The target is a phosphopantetheine-binding protein from Candidatus Desantisbacteria.

Target sequence: MNKKKLTFEEFQIVVSNLLGIEKSEIKKESIIYQDIGIDSLGLVNLGTKIQKIYKISISPASMIEVLTIGEFYNAIKTLVEEKTEIG

Starting nanobody, numbered sequentially along the chain: EVQLVESGGGLVQPGGSLRLSCAASGYPLAIYETGWYRQAPGKGREFVAAIGVAGDTDYADSVKGRFTISRDNSKNTVYLQMNSLRAEDTAVYYCAADTYYSPDYGYWGQGTQVTVSS

A model of the two together, with the target as the first chain:
Amino acid sequence: MNKKKLTFEEFQIVVSNLLGIEKSEIKKESIIYQDIGIDSLGLVNLGTKIQKIYKISISPASMIEVLTIGEFYNAIKTLVEEKTEIG
Amino acid sequence: EVQLVESGGGLVQPGGSLRLSCAASGYPLAIYETGWYRQAPGKGREFVAAIGVAGDTDYADSVKGRFTISRDNSKNTVYLQMNSLRAEDTAVYYCAADTYYSPDYGYWGQGTQVTVSS
């Protein structure tokens, strides 16, 4: 089975490219709104791009409690790994 | 519009070397897994090599130690360095991206012919 495992390093690189910031500035403990400095619209736009890249559906409910990059990564990782197991 | 264009194929003697290039437009190879596949006449398409977003590489057993995949993000290009070529390496070589879930989801180039013949 060729289950895709989404590592934090890969996620870091993807986010770095999408936001135009250095990979080293993206840490699991980074607070999205404060440390990364994107607003609610920015997070929606980032999520839309990530949906397209990984061919997943991100529900607003799954994002409500996401405050840090690490939490965001874990939510996306789960969706990606569930998709590759089925498809 | 997404396009993958292979180049660098040709006729080469056994033991020789070629470098294949896969240039992408409208598709940032830095954030997608990219690879090389090949198809010899009368055979199915087979995996050759892949490079992941983080730079991790994977190779078919038949090419390990002879072929090297690499990526230059500034040129949005993936390369396949092919050394110690053998007659059995003769095939059309295809660049492919985003094939992790299925070849049907991926983007494919038109292919470049590699012929190894004395």

Every structure and outcome here is a computed prediction, and none has been measured.

The first round makes S102N in the binder's CDR3, where the serine has no lasting contact with the target. Would this variant lose its grip? Yes, its predicted grip loosens, and no reliable bound arrangement emerges. The contacts don't explain why, and the starting design remains the incumbent, the best so far.

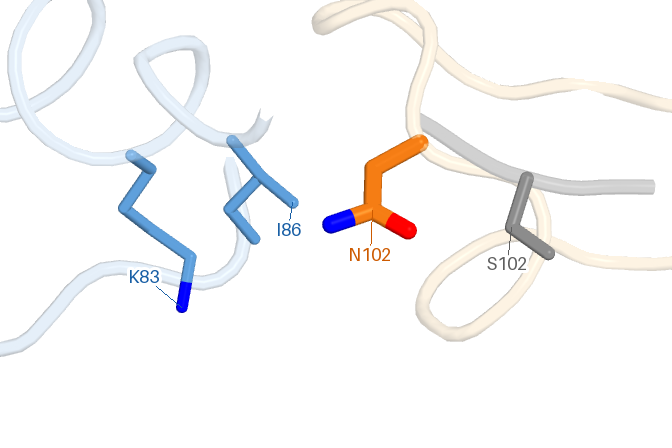
S102N near target K83 and I86, with the old side chain in gray, the new one in orange and target residues in blue. These views use one predicted model apiece and draw its polar contacts as dashes; a bond that most other predictions lack is treated as absent in the text.

Are I31A, V53I, D98R and Y101D tolerated together? Binder I31 rests on target V14, N17 and I53, and binder V53 on target E10 and I13. In CDR3, D98 forms a salt bridge with target K55, while Y101 hydrogen-bonds to the backbone of target Y54 and lies against K83 and T84.

No, predicted affinity falls and the docking becomes uncertain. Putting arginine opposite a lysine could hurt, as could shrinking I31 or Y101, but the effects can't be separated.

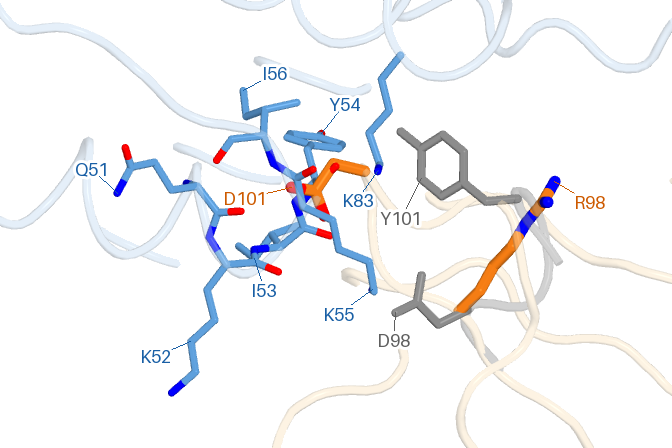
Y101D and D98R laid onto the earlier pose, near target Y54, K55 and K83.

Binder A30, in CDR1, only grazes target I13 and N17. Is A30G an improvement on the incumbent? No, it is a predicted step backward, with no convincing placement. So little contact is at stake that glycine's extra flexibility may be the cause.

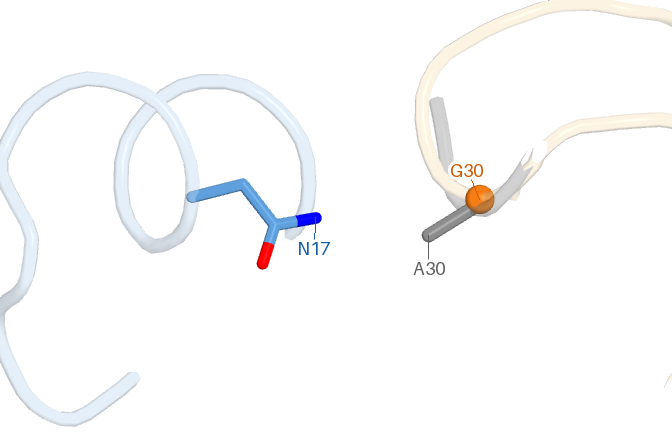
A30G beside target N17.

Would D98E, which lengthens the binder's salt-bridge partner for target K55, cost any grip? Yes, the modelled grip loosens and the complex is poorly defined. The charge is the same, which suggests that side-chain length matters here.

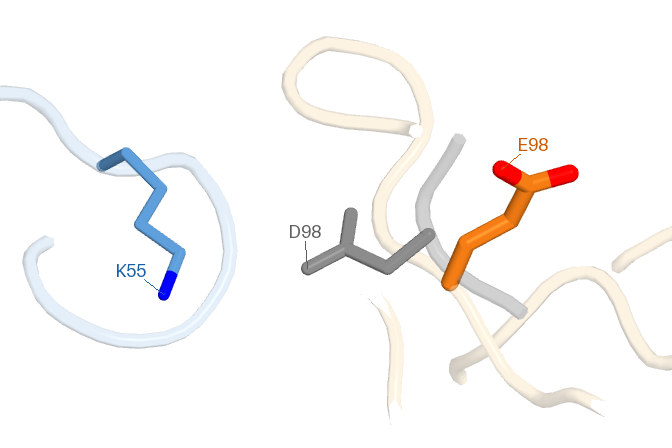
D98E beside target K55.

Y101F removes the hydroxyl from the binder tyrosine that touches target K83, T84 and the backbone of Y54. Is that tolerated? No, affinity is predicted to drop, and the binder finds no dependable position. The ring alone seems insufficient, perhaps because it cannot supply the hydrogen bond.

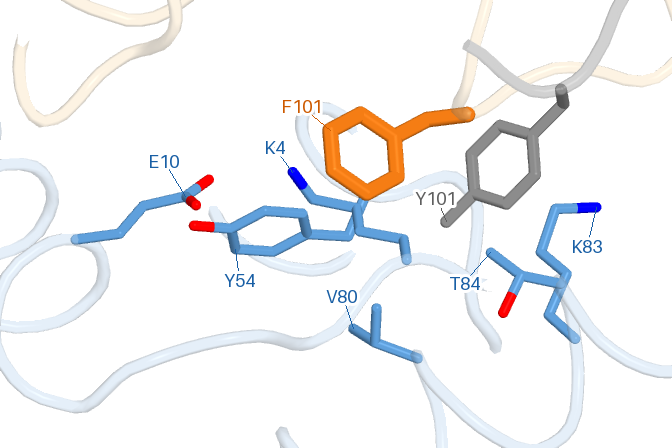
Y101F laid onto the earlier pose, among target residues including Y54, K83 and T84.

Do Y27N, D56E, Y100P and P103Q together improve on the incumbent? Of these binder residues, only Y100 has a steady contact, against target K4.

Yes, this is a predicted improvement, and all four carry forward. The binder shifts its pose. Its E56 forms a salt bridge with target K3, P100 rests on that same lysine, and Q103 hydrogen-bonds to the backbone of target G87, while N27 stays clear. Binder T99 now meets target Y54, and Y101 gains a hydrogen bond to target E10. Binder Y32 and A54 lose their contacts with target I53 and E9, respectively. Moving a proline may reshape CDR3, but no one substitution can take the credit.

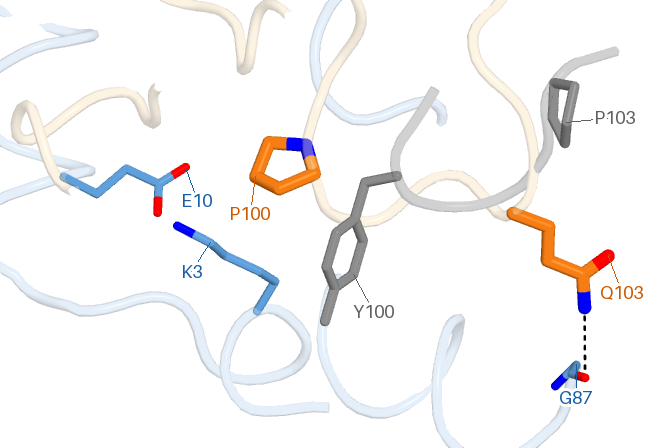
Y100P and P103Q near target K3, E10 and G87, with the old binder laid onto the new pose.

The next round combines V53H, T99S, Y101L and S102M. Binder V53 sits on target E10 and I13, T99 sits on target Y54, and S102 skims target K55 and K83. Binder Y101 nestles among target K3 to L6, E10, Y54, V80 and T84, hydrogen-bonding to E10 and the K5 backbone. Would the variant lose grip?

Yes, its predicted grip loosens sharply, leaving no trustworthy pose. Losing the tyrosine's ring and polar tip is a plausible cause, though any of the four could contribute.

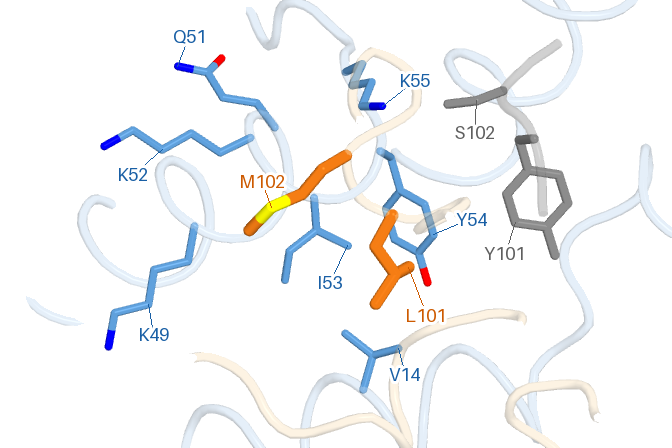
Y101L and S102M laid onto the earlier pose, near target I53, Y54 and K55.

Is S102N tolerated on the current incumbent, where the serine brushes target K55 and K83? Yes, and predicted affinity even improves, so it is kept. The asparagine lies against K55 and hydrogen-bonds to K83, although binder D98 gives up its salt bridge to K55. The same substitution hurt in the first round, so the shifted pose probably brings these lysines within reach of the amide.

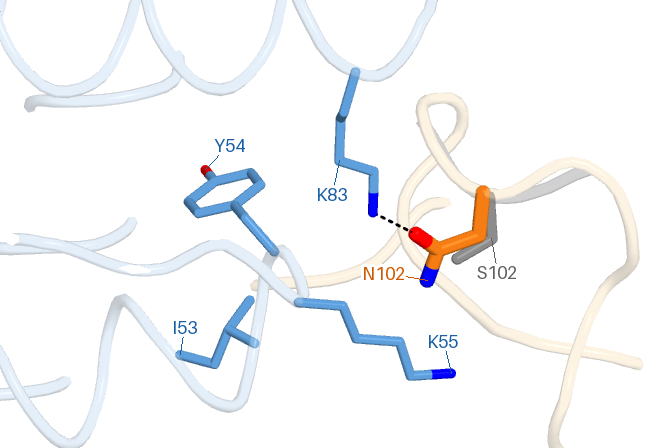
S102N with target I53, Y54, K55 and K83.

Is the combination of P28M, V53A, A54R and E56L an improvement? Binder P28 lightly touches target N17. In CDR2, V53 contacts target E10 and I13, A54 is modelled back against target E9, and E56 has no consistent partner at this stage.

No, it is a large predicted step backward, with no clear docking. Arginine near the target's glutamates looks attractive on paper, but any benefit may be outweighed by its bulk or by the accompanying changes.

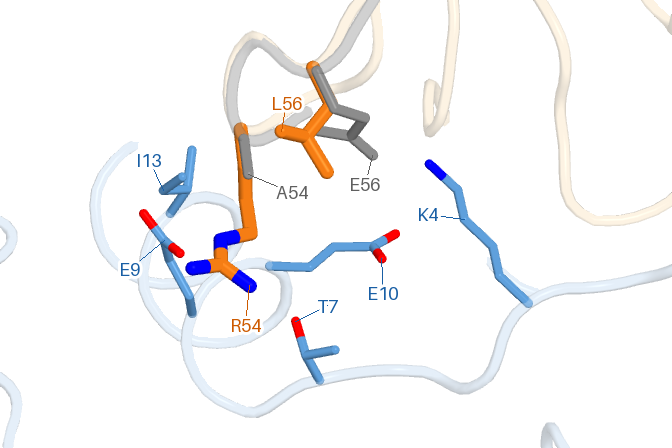
A54R and E56L laid onto the earlier pose, near target K4, E9, E10 and I13.

Binder P100 makes only glancing contact with target K3. Would P100Q loosen the hold? Yes, and by a lot in the prediction. The glutamine manages just a faint touch on target K5 and E10. Proline restricts the backbone, so its value probably lies in shaping CDR3.

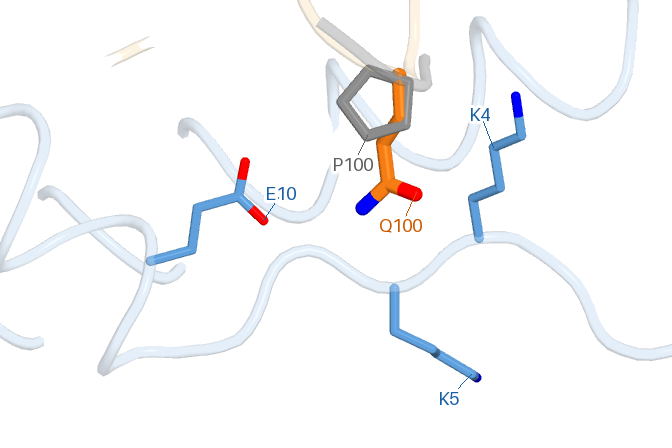
P100Q with target K4, K5 and E10.

Binder Y101 is surrounded by target K5, L6, E10, Y54, V80 and T84, and hydrogen-bonds to E10. Is Y101H tolerated?

Yes, computed affinity even rises, and histidine joins the incumbent. It keeps the E10 bond and the packing on L6, Y54 and V80, while its backbone hydrogen-bonds to target K83. Next door, binder N102 gains a bond to the backbone of target I53. A smaller ring that is still polar seems to let the loop settle more closely.

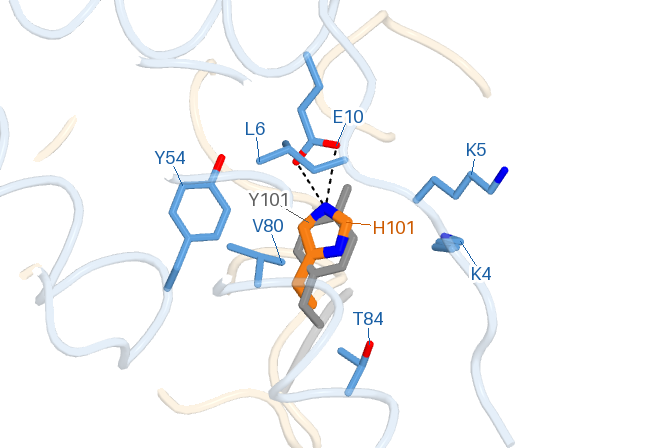
Y101H among target residues including L6, E10, Y54 and V80.

H101L puts a purely hydrophobic side chain into that pocket, replacing the ring that bonds to target E10 and contacts K4, L6, Y54 and V80. Is it an improvement? No, predicted binding is far worse, and the binder's placement becomes unreliable. Leucine could suit the greasy walls, but it offers E10 no hydrogen bond, which likely matters.

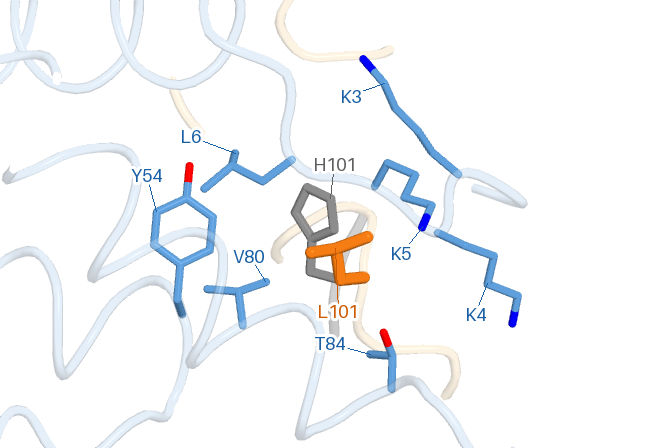
H101L near target L6, Y54 and V80.

Binder A54 now scarcely reaches target E9 and I13. If A54V were made, would the binder lose grip? No, its predicted grip tightens, and valine is carried forward. It settles against target E9, E10 and I13, so the added methyl groups apparently fill spare room along this helix.

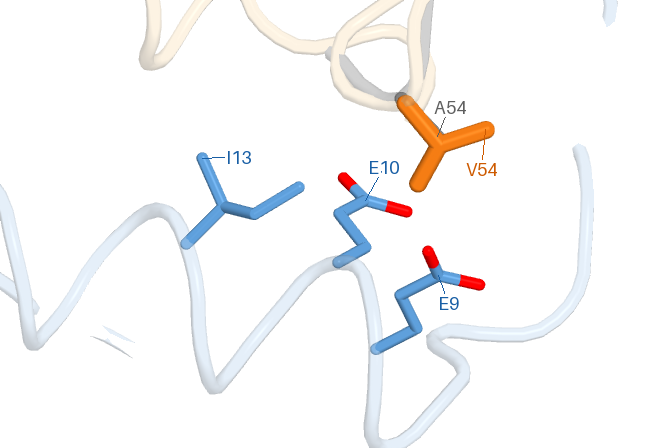
A54V with target E9, E10 and I13.

Are V53F, T99S, D104N and Y105W tolerated as a set? Binder V53 contacts target E10 and I13, T99 contacts target I53 and Y54, and Y105 lies on target M1. Binder D104 has no regular partner.

No, much of the predicted affinity is lost. Binder F53 extends to target V14, but its neighbour V54 comes away from target E9 and I13, and W105 hardly reaches M1. Binder S99 keeps the threonine's partners, N104 stays unengaged, and the D98 bridge to target K55 returns. The phenylalanine may crowd CDR2, although this round cannot isolate it.

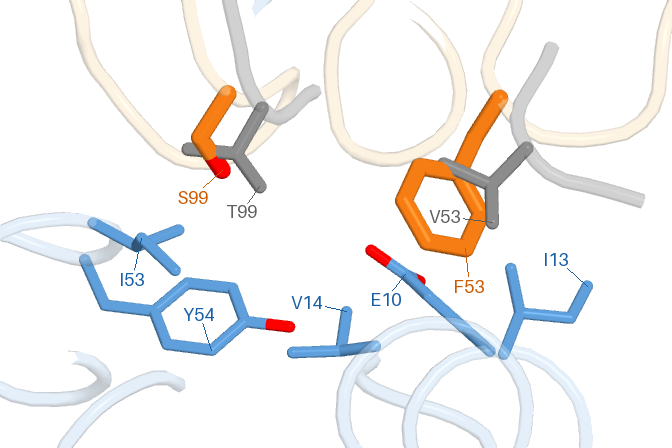
V53F and T99S with target E10, I13, V14, I53 and Y54.

Is T99A alone, trimming the binder threonine that rests on target I53 and Y54, an improvement? No, it is a major predicted setback. Alanine touches the same residues, but binder N102 loses its hold on target K55 and the I53 backbone. Other contacts appear without compensating: binder E56 with target M1, H101 with target T84, and D98 with target K55. Threonine's branched side chain may help position the loop.

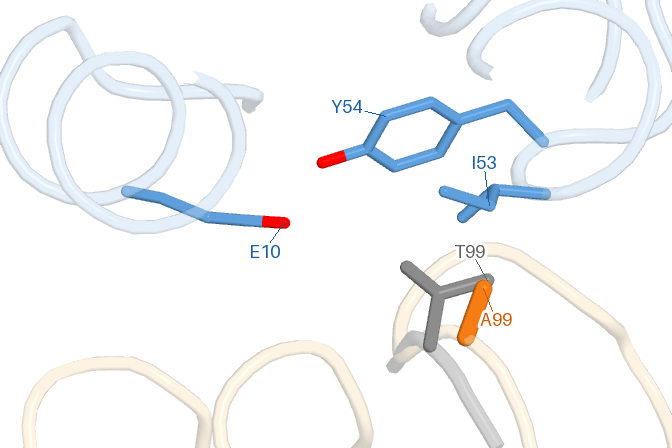
T99A with target E10, I53 and Y54.

Would I31D cost grip, given that binder I31 lies across target V14, N17 and I53? Yes, the predicted grip weakens greatly, and no well-defined complex remains. Burying a charge against this mostly hydrophobic patch is probably too costly.

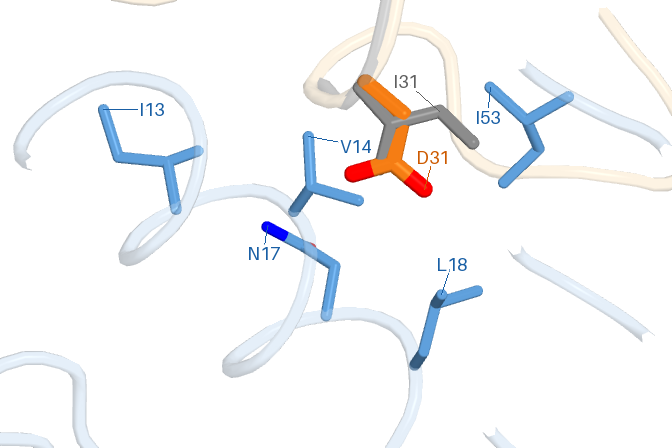
I31D laid onto the earlier pose, near target V14, N17, L18 and I53.

Binder D104 still makes no sustained contact. Is D104T tolerated? Yes, and modelled affinity even improves, making this the new incumbent. The threonine only brushes target M1, but binder P100 and N102 gain backbone-to-backbone hydrogen bonds with target N2. The benefit looks indirect, with CDR3 lining up better against the target's N-terminus.

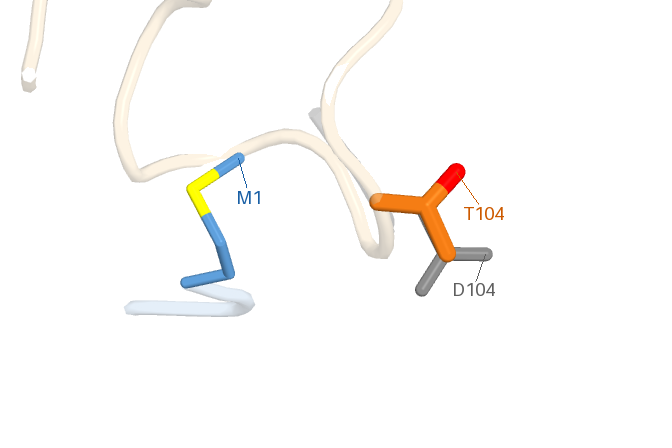
D104T beside target M1.

Binder Q103 hydrogen-bonds to the backbone of G87, the target's C-terminal residue. Does Q103Y improve on the incumbent? No, it falls far behind in predicted binding. Tyrosine leans on G87 without the bond, while binder P100 loses its bond to target N2 and H101 lets go of target K3. The larger ring seems to disturb the whole loop.

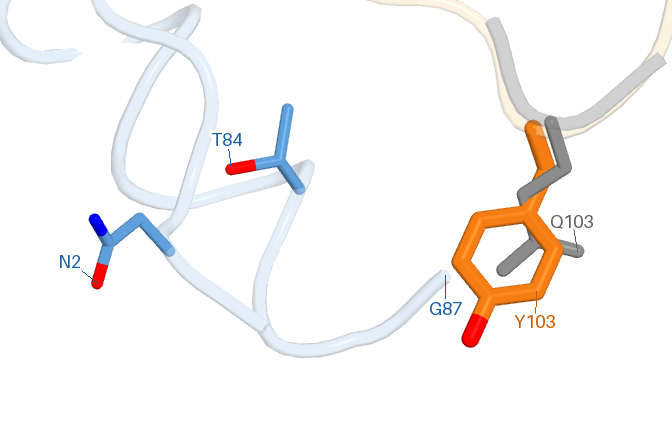
Q103Y with target N2, T84 and G87.

H101Y restores the original tyrosine. The histidine currently contacts target K3, L6, E10, Y54 and V80, with hydrogen bonds to E10 and the K3 backbone and from its own backbone to K83. Would the swap lose grip?

Yes, the predicted grip loosens greatly. Tyrosine occupies the pocket and still bonds to E10, but the backbone bonds from binder P100 and N102 to the target's N-terminus disappear. Its extra length probably pushes the loop out of register.

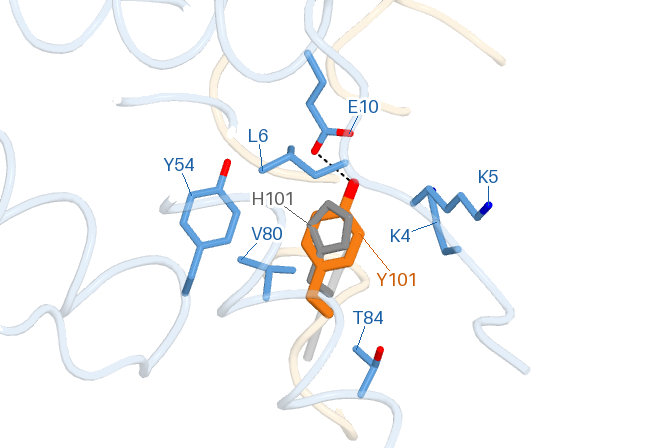
H101Y among target residues including K4, L6, E10, Y54 and V80.

The best design overall is the incumbent from the D104T round, carrying Y27N, A54V, D56E, Y100P, Y101H, S102N, P103Q and D104T. It is predicted to bind far better than the start, with a confidently modelled interface.

Final sequence: EVQLVESGGGLVQPGGSLRLSCAASGNPLAIYETGWYRQAPGKGREFVAAIGVVGETDYADSVKGRFTISRDNSKNTVYLQMNSLRAEDTAVYYCAADTPHNQTYGYWGQGTQVTVSS

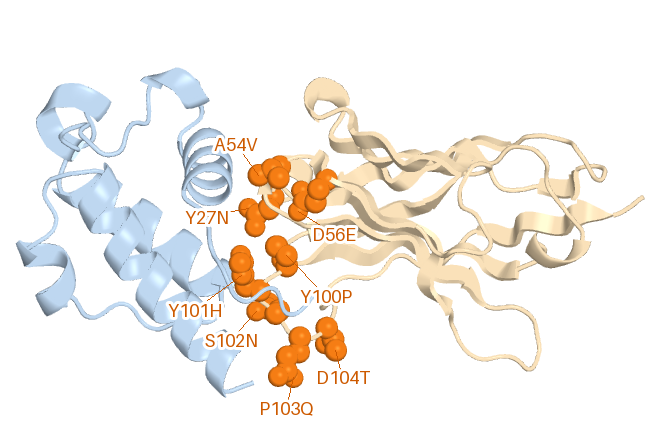
The final complex, with the target in pale blue, the binder in pale orange and side chains that differ from the start as orange spheres.

So what does this target want? The predictions favor a compact, polar ring at binder position 101, in the pocket formed by target L6, E10, Y54 and V80. Histidine does best, while leucine, tyrosine and, in the starting pose, phenylalanine all fall short. Around it, they favor T99 against target I53 and Y54, and a rigid P100 whose backbone pairs with target N2 and K3. Amides suit positions 102 and 103, reaching target K83 and G87 in the shifted pose, and threonine beats aspartate at 104.

Along the target's first helix, the predictions favor modest hydrophobic side chains: binder I31 on target V14 and N17 and the nearby I53, and binder V53 and V54 around target E10 and I13. At the edges, binder E56 pairs with target K3 and Y105 rests on target M1, though neither is tested alone.

They argue against a charge at binder position 31, alanine at 99, glutamine at 100, tyrosine at 103 and, in the starting pose, glycine at 30 or glutamate at 98. Above all, they favor keeping CDR3 aligned with the target's N-terminus, since a side chain can hold its own contacts and still cost its neighbours theirs.